# A nanobody against Regulator of ribonuclease activity B

A tyrosine in a loop of Regulator of ribonuclease activity B, the first of an adjacent pair, lay between two binding loops of the starting nanobody. The rest of the site comprised strands and a partly acidic helical face. All structures and outcomes here were computed, so each statement about binding is a prediction from a modelled interface.

Target, possibly one domain of the protein: MKDQILLAQQDTQTIIEELLDDGSDPHALYLIEHHISSENFDNLEKVAVEAYKLGYEATDPDEDVDDAGNVVIGFDIVSEVPLDAELINAQIAQIITLTEQFGVNYDGWGTYYEDGSDELYDENQETETIH

Starting nanobody: QVQLVESGGGLVQAGGTLKLSCAASGSISLFNSMAWYRQAPGKQRELVASITSGGRTDYADSVKGRFTISKDNAENTLYLRMNSLKPEDTAVYYCKAKRYGIGSGRDYWGQGTQVTVSS

Computed backbone of the complex, before any changes:
Amino acid sequence: MKDQILLAQQDTQTIIEELLDDGSDPHALYLIEHHISSENFDNLEKVAVEAYKLGYEATDPDEDVDDAGNVVIGFDIVSEVPLDAELINAQIAQIITLTEQFGVNYDGWGTYYEDGSDELYDENQETETIH
Amino acid sequence: QVQLVESGGGLVQAGGTLKLSCAASGSISLFNSMAWYRQAPGKQRELVASITSGGRTDYADSVKGRFTISKDNAENTLYLRMNSLKPEDTAVYYCKAKRYGIGSGRDYWGQGTQVTVSS
Repeated sequence: MKDQILLAQQDTQTIIEELLDDGSDPHALYLIEHHISSENFDNLEKVAVEAYKLGYEATDPDEDVDDAGNVVIGFDIVSEVPLDAELINAQIAQIITLTEQFGVNYDGWGTYYEDGSDELYDENQETETIH
Repeated sequence: QVQLVESGGGLVQAGGTLKLSCAASGSISLFNSMAWYRQAPGKQRELVASITSGGRTDYADSVKGRFTISKDNAENTLYLRMNSLKPEDTAVYYCKAKRYGIGSGRDYWGQGTQVTVSS
């Protein structure tokens, strides 16, 4: 739904700023993980199939219990992209649209700090603030 | 996907000390924050202590001055040192790691370790 998409998109720039304030590499590729869940595994599989057609990967499903005590199944729809709010927000809109189409939950998204220390040509991007 | 495994729980008399560990299968330096939660029988899970990527800590009022959270990024392990234990501290203790992002679906949880404090 349009309102759900806007609510999910409103924090993306703040999260990017938080990563950069913590010293994360602004030029790295980031693994963006969108978490979806349902009591109905068949509906989750349909989302995964459509996401594959759009260029995403899916992680293995897990079983869990939500805050209300319901058994749910969930997994992540993932991609590697530049740290770009417009790109991430486009993914949010795309994945929420799929989850609404198939009646599954969109649980949010996450990513990880990237220190850039593995880049051969950028050894000067230092961790000088530590050690 | 990161796995979190808690250990160090057990039975202890009131006034005693325990040190809990949470071993991660991946680098804990990548997370926004980590935390310990606990759940006593018949109660909701509650935050005990948290530590941010930069090392800032926060504690529930009920454990301030008695518990210390810490982490070792090189060993990918989170710790909770619990001093002056009380019967009210009896609970299953859970490790949590939080990624950068929105929503609860990105939290990683351990399966928990039991702490029992006898009077």

Numbering runs sequentially along each chain and follows no antibody scheme. In the binder's CDR1, Leu30 and Phe31 rested on target Tyr112, and Leu30 also formed a backbone hydrogen bond with target Tyr113. In CDR3, Tyr100 and Ile102 hydrogen-bonded through their backbones to target Thr111 and Trp109, respectively.

## CDR1 beside the helix

The first design carried N32F, at a CDR1 asparagine that only grazed target Glu18 and Asp22. The binder's predicted grip stayed about as it was, and the mutation was not kept. Phe32 merely brushed target Glu18, so the ring apparently found little to cover, although binder Ile102 gained contact with target Asp11.

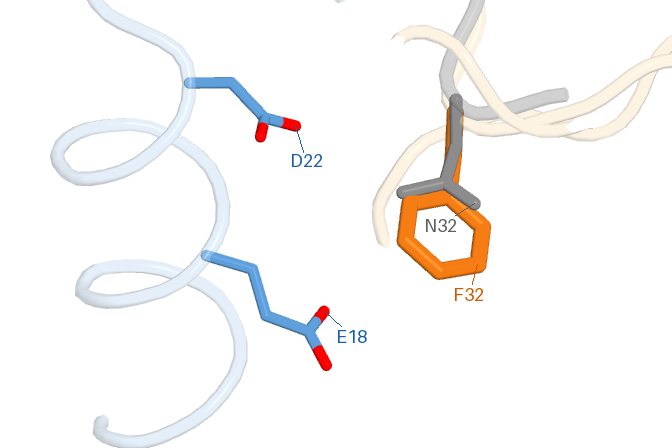
N32F near target Glu18 and Asp22, with the old side chain gray, the new one orange and target residues blue. Each close-up shows one of several predicted models, with close polar atoms joined by dashes; only those that persist from model to model count as bonds in the text.

## The core of CDR3

R99Q/Y100R replaced two CDR3 residues. Arg99 had formed salt bridges with target Glu33 and Asp76 and leaned on Tyr112. Tyr100 had lain against target Glu18, Leu19, Asp22, Thr111 and Tyr113, with a hydrogen bond to Asp22. This binder was predicted to bind far less avidly than the best design so far, still the starting one. No reliable pose emerged, and the loss of either the salt bridges or the ring could have been responsible.

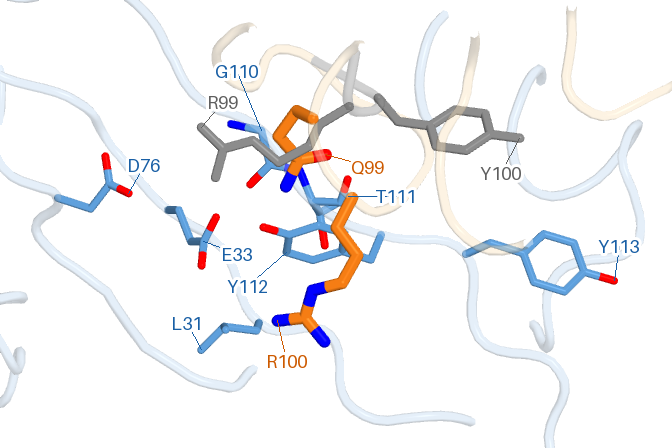
R99Q/Y100R laid onto the earlier design's pose, near target Glu33, Asp76, Tyr112 and Tyr113.

Y100I/S104T exchanged the same tyrosine along with binder Ser104, which lightly touched target Asp107. With both mutations made, the binder was expected to grip much more loosely, and it could not be placed with confidence. Isoleucine is hydrophobic but lacks tyrosine's reach and hydroxyl, a plausible cause that could not be separated from the effect of Thr104.

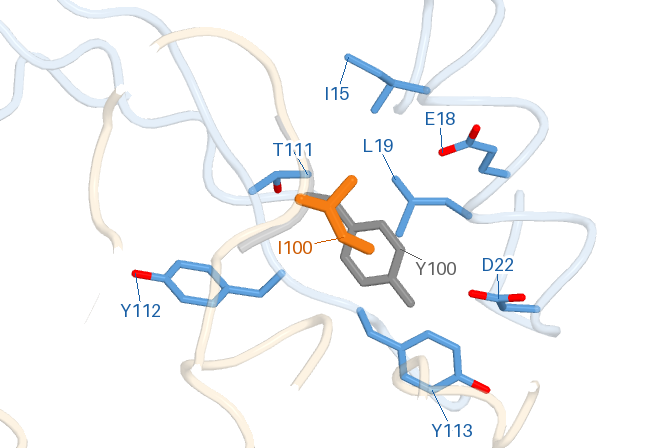
Y100I, from Y100I/S104T, near target Glu18, Leu19, Asp22 and Tyr113.

For G101D, at a CDR3 glycine that skimmed target Ile15, Trp109 and Gly110, predicted binding was much lower. The model gave no dependable pose. Glycine 101 sat between two binder residues that bonded to the target's backbone, where a charged side chain may have had neither room nor a partner.

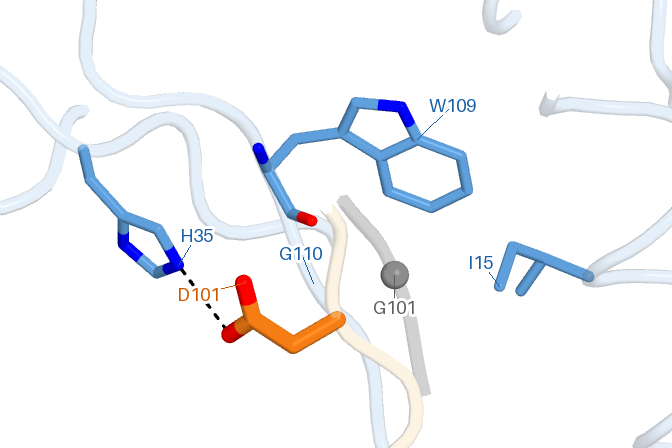
G101D near target Ile15, His35, Trp109 and Gly110.

Y100I/G101N removed both the binder's ring beside target Leu19 and its glycine over target Trp109. Modelling placed it far below the best design so far, with no settled binding position. Asparagine avoided the negative charge but still added bulk; because Tyr100 was also lost, its own effect remained unknown.

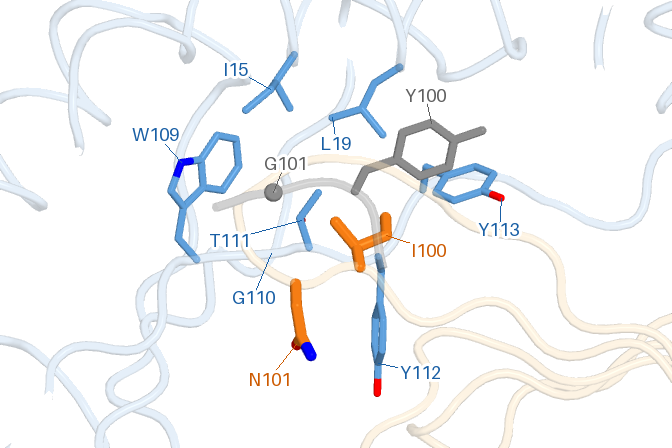
Y100I/G101N near target Ile15, Leu19, Trp109 and Thr111.

The binder was next altered by Y100Q alone, at the tyrosine spanning target Asp22 and Tyr113. Its predicted grip was greatly loosened, and its pose became uncertain. Glutamine can donate hydrogen bonds, but that was apparently no substitute for a broad aromatic surface.

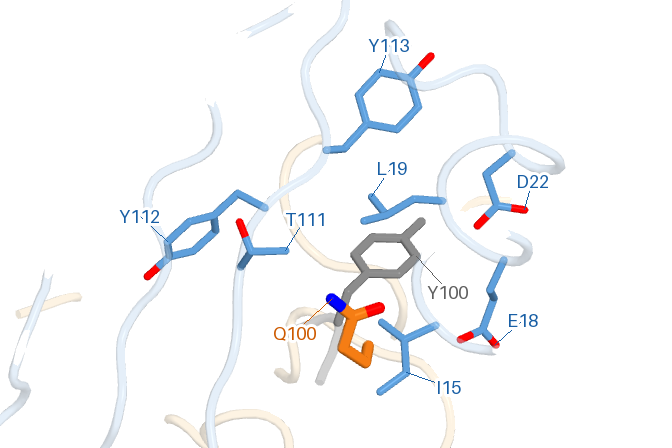
Y100Q laid onto the earlier design's pose, near target Glu18, Leu19, Asp22 and Tyr113.

## Around target Tyr112 and Tyr113

F31Y/R99K changed two binder residues that rested on target Tyr112, with Arg99 also bridging to target Glu33 and Asp76. This binder was predicted to bind more avidly than the best design so far and took its place. Tyr31 still lay on target Tyr112, while Lys99 kept the contacts with Glu33 and Tyr112, gave up Asp76 and gained packing on Gly110. The slimmer cation may have fitted better along the strand, though neither mutation was tested alone.

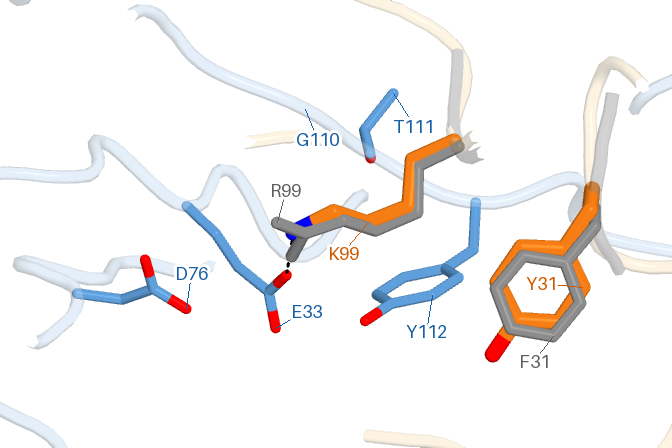
F31Y/R99K near target Glu33, Asp76, Gly110 and Tyr112.

On this new background, Y100M replaced the ring lying between the target's helix and Tyr113. The binder was then expected to grip much more loosely, and no convincing complex was found. Methionine offered a long hydrophobic chain, but it probably could not reproduce a flat ring tipped with a hydroxyl.

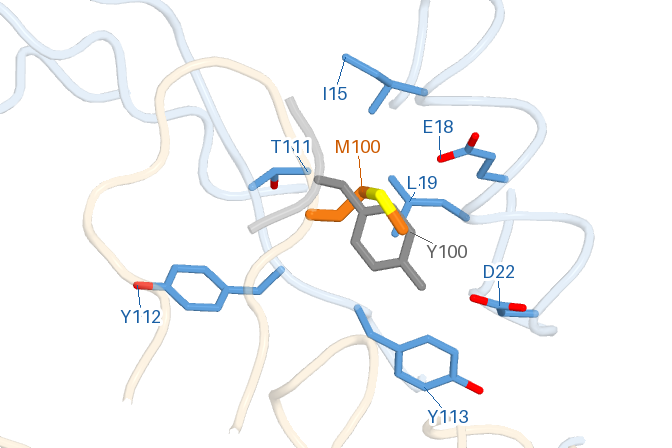
Y100M near target Ile15, Leu19, Asp22 and Tyr113.

Y31R/Y108R removed two binder contacts with target Tyr112: the packing of Tyr31 and a hydrogen bond from Tyr108 in CDR3. Predicted binding was far lower. The pose shifted, with Arg31 lying against target Tyr113 and Asp115 and Arg108 finding no lasting partner. Binder Ala97 reached target Tyr112 and binder Lys98 formed a salt bridge with target Asp22. However, binder Leu30 lost its Tyr112 packing and its backbone bond to Tyr113, and binder Ser53 lost a hydrogen bond to Asp22. The two tyrosines may together have held the nanobody in register.

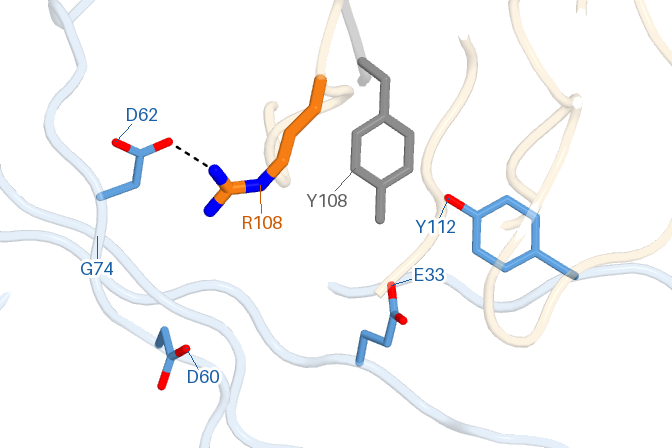
Y108R, from Y31R/Y108R, near target Glu33, Asp60, Asp62 and Tyr112.

## The helical face and its margins

Y100R was then made alone, at the tyrosine touching target Glu18, Leu19 and Asp22. It was predicted to fall far below the best design so far and yielded no trustworthy pose. A positive charge beside two acidic residues apparently could not make up for the ring's packing.

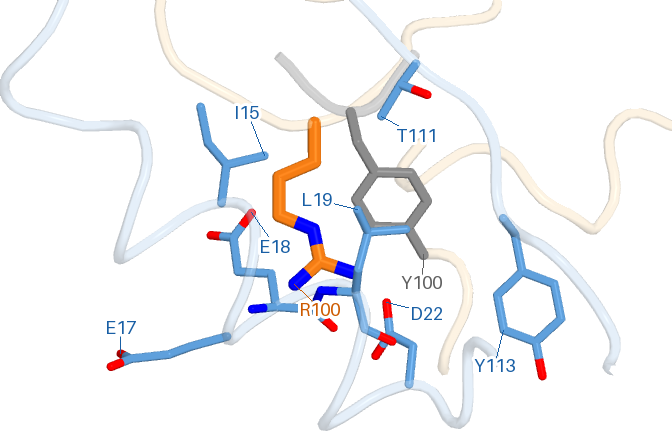
Y100R laid onto the earlier design's pose, near target Glu18, Leu19, Asp22 and Tyr113.

The binder was also altered by Y100T, at the residue reaching from target Thr111 to Asp22. Its computed grip was sharply weakened, with no well-defined placement. Threonine retained a hydroxyl but was presumably too short to bridge strand and helix.

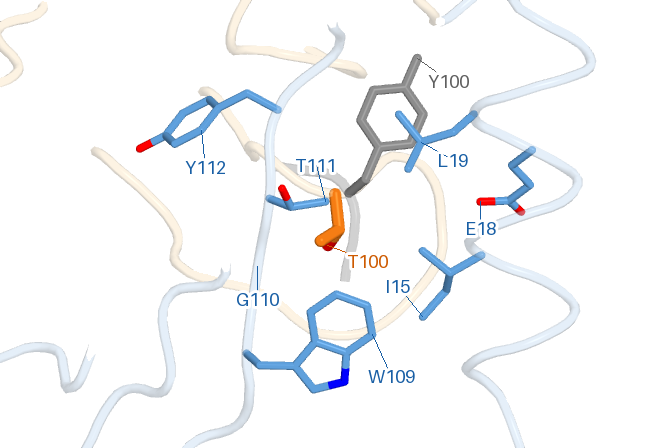
Y100T laid onto the earlier design's pose, near target Glu18, Leu19, Thr111 and Tyr112.

S53R replaced the CDR2 serine that hydrogen-bonded to target Asp22. This binder was expected to bind more avidly than the best design so far, and the mutation was carried forward. Arg53 bonded to the backbone of target Asp22 and lay against target Tyr113. No salt bridge appeared, so the gain more likely came from the long side chain covering the aromatic ring.

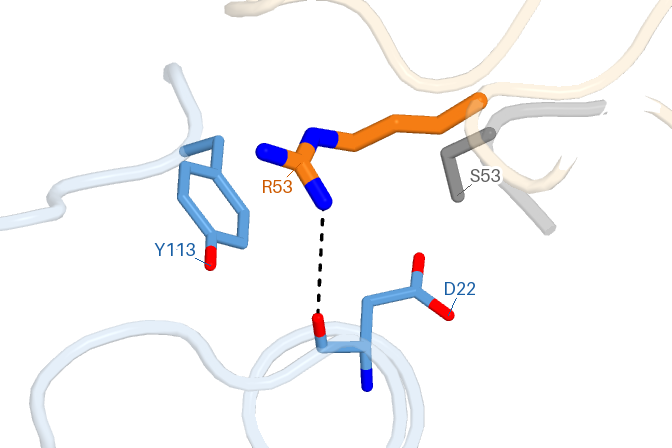
S53R near target Asp22 and Tyr113.

G101D was made again with Arg53 present, at the glycine grazing target Ile15, Trp109 and Gly110. The binder was predicted to grip far more loosely than the best design so far. This time a pose was obtained, in which Asp101 made only the same faint contacts. Binder Ile102 gained packing on target Ile15, but binder Lys99 left target Gly110 and binder Tyr108 lost its bond to target Tyr112. The aspartate seemed to disturb the loop while adding little itself.

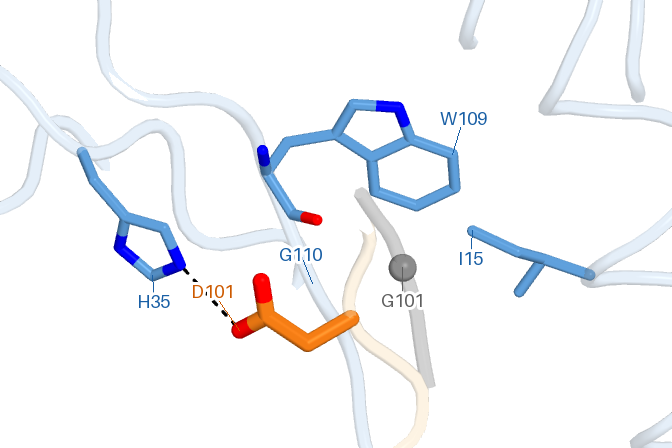
G101D on the Arg53 background, near target Ile15, Trp109 and Gly110.

S29D/N32I changed two lightly engaged CDR1 residues, Ser29 beside target Tyr113 and Asn32 beside target Glu18 and Asp22. Predicted binding was higher, and this became the best design so far. Asp29 remained marginal, whereas Ile32 packed against target Glu18. A branched side chain may have suited the glutamate's aliphatic stem, a contact that phenylalanine had scarcely made, but the credit could not be divided between the mutations.

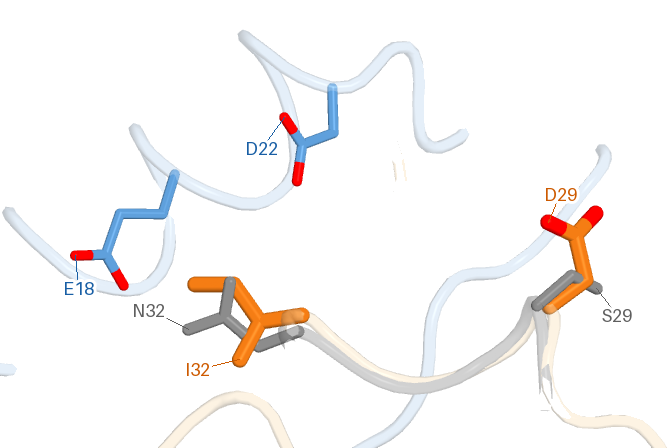
S29D/N32I with target Glu18 and Asp22.

R53S returned serine to CDR2, where Arg53 now rested on target Tyr113 without its earlier hydrogen bond. Modelling placed this design far below the best design so far. Ser53 regained its bond to target Asp22, which suggested that covering Tyr113 was worth more than that polar contact.

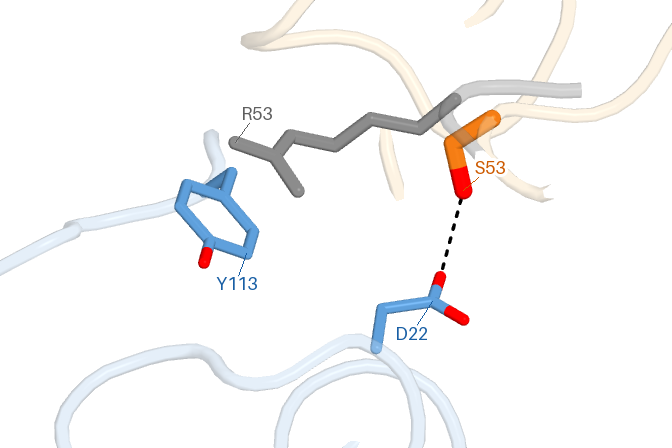
R53S near target Asp22 and Tyr113.

## The strand at target Trp109

Y31F/I102Y altered binder Tyr31, which lay on target Tyr112, and binder Ile102, which packed against target Ala8, Gly108 and Trp109. The predicted grip was essentially unchanged, and the pair was not kept. Phe31 held the same contact, while Tyr102 preserved the packing and backbone bond and also reached target Leu7. Both positions appeared tolerant, although opposing effects could have cancelled.

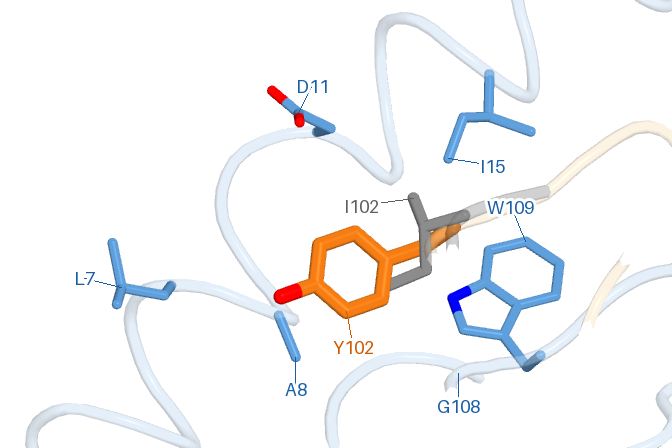
I102Y, from Y31F/I102Y, near target Leu7, Ala8, Gly108 and Trp109.

## The whole interface

The best design overall carried S29D/F31Y/N32I/S53R/R99K. It was predicted to bind far better than the starting nanobody, with a confidently modelled interface. Binder Ser104 and Gly105 also formed backbone hydrogen bonds with target Asp107, extending the pairing of CDR3 along the strand.

Final nanobody: QVQLVESGGGLVQAGGTLKLSCAASGSIDLYISMAWYRQAPGKQRELVASITRGGRTDYADSVKGRFTISKDNAENTLYLRMNSLKPEDTAVYYCKAKKYGIGSGRDYWGQGTQVTVSS

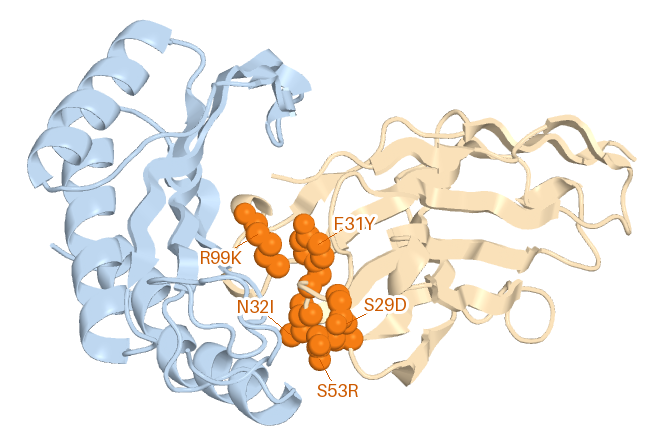
The final complex, with the target pale blue, the binder pale orange and side chains that differ from the start as orange spheres.

The predictions favored a binder whose CDR3 followed the backbone of the target's strand, with Tyr100 reaching across to target Leu19 and Asp22 and with glycine at position 101. Around target Tyr112, they favored binder Leu30, an aromatic residue at 31, Tyr108, and a cation at 99 that also paired with target Glu33. Arginine at 53, covering target Tyr113, was clearly preferred to serine. Isoleucine at 32 appeared to suit target Glu18, and position 102 accepted isoleucine or tyrosine beside target Ala8 and Trp109.

The predictions argued against every replacement tried for Tyr100, although no other aromatic residue was tested, and against aspartate at 101 or arginines at both 31 and 108. Despite the target's acidity, added positive charge was not favored where it displaced an aromatic ring.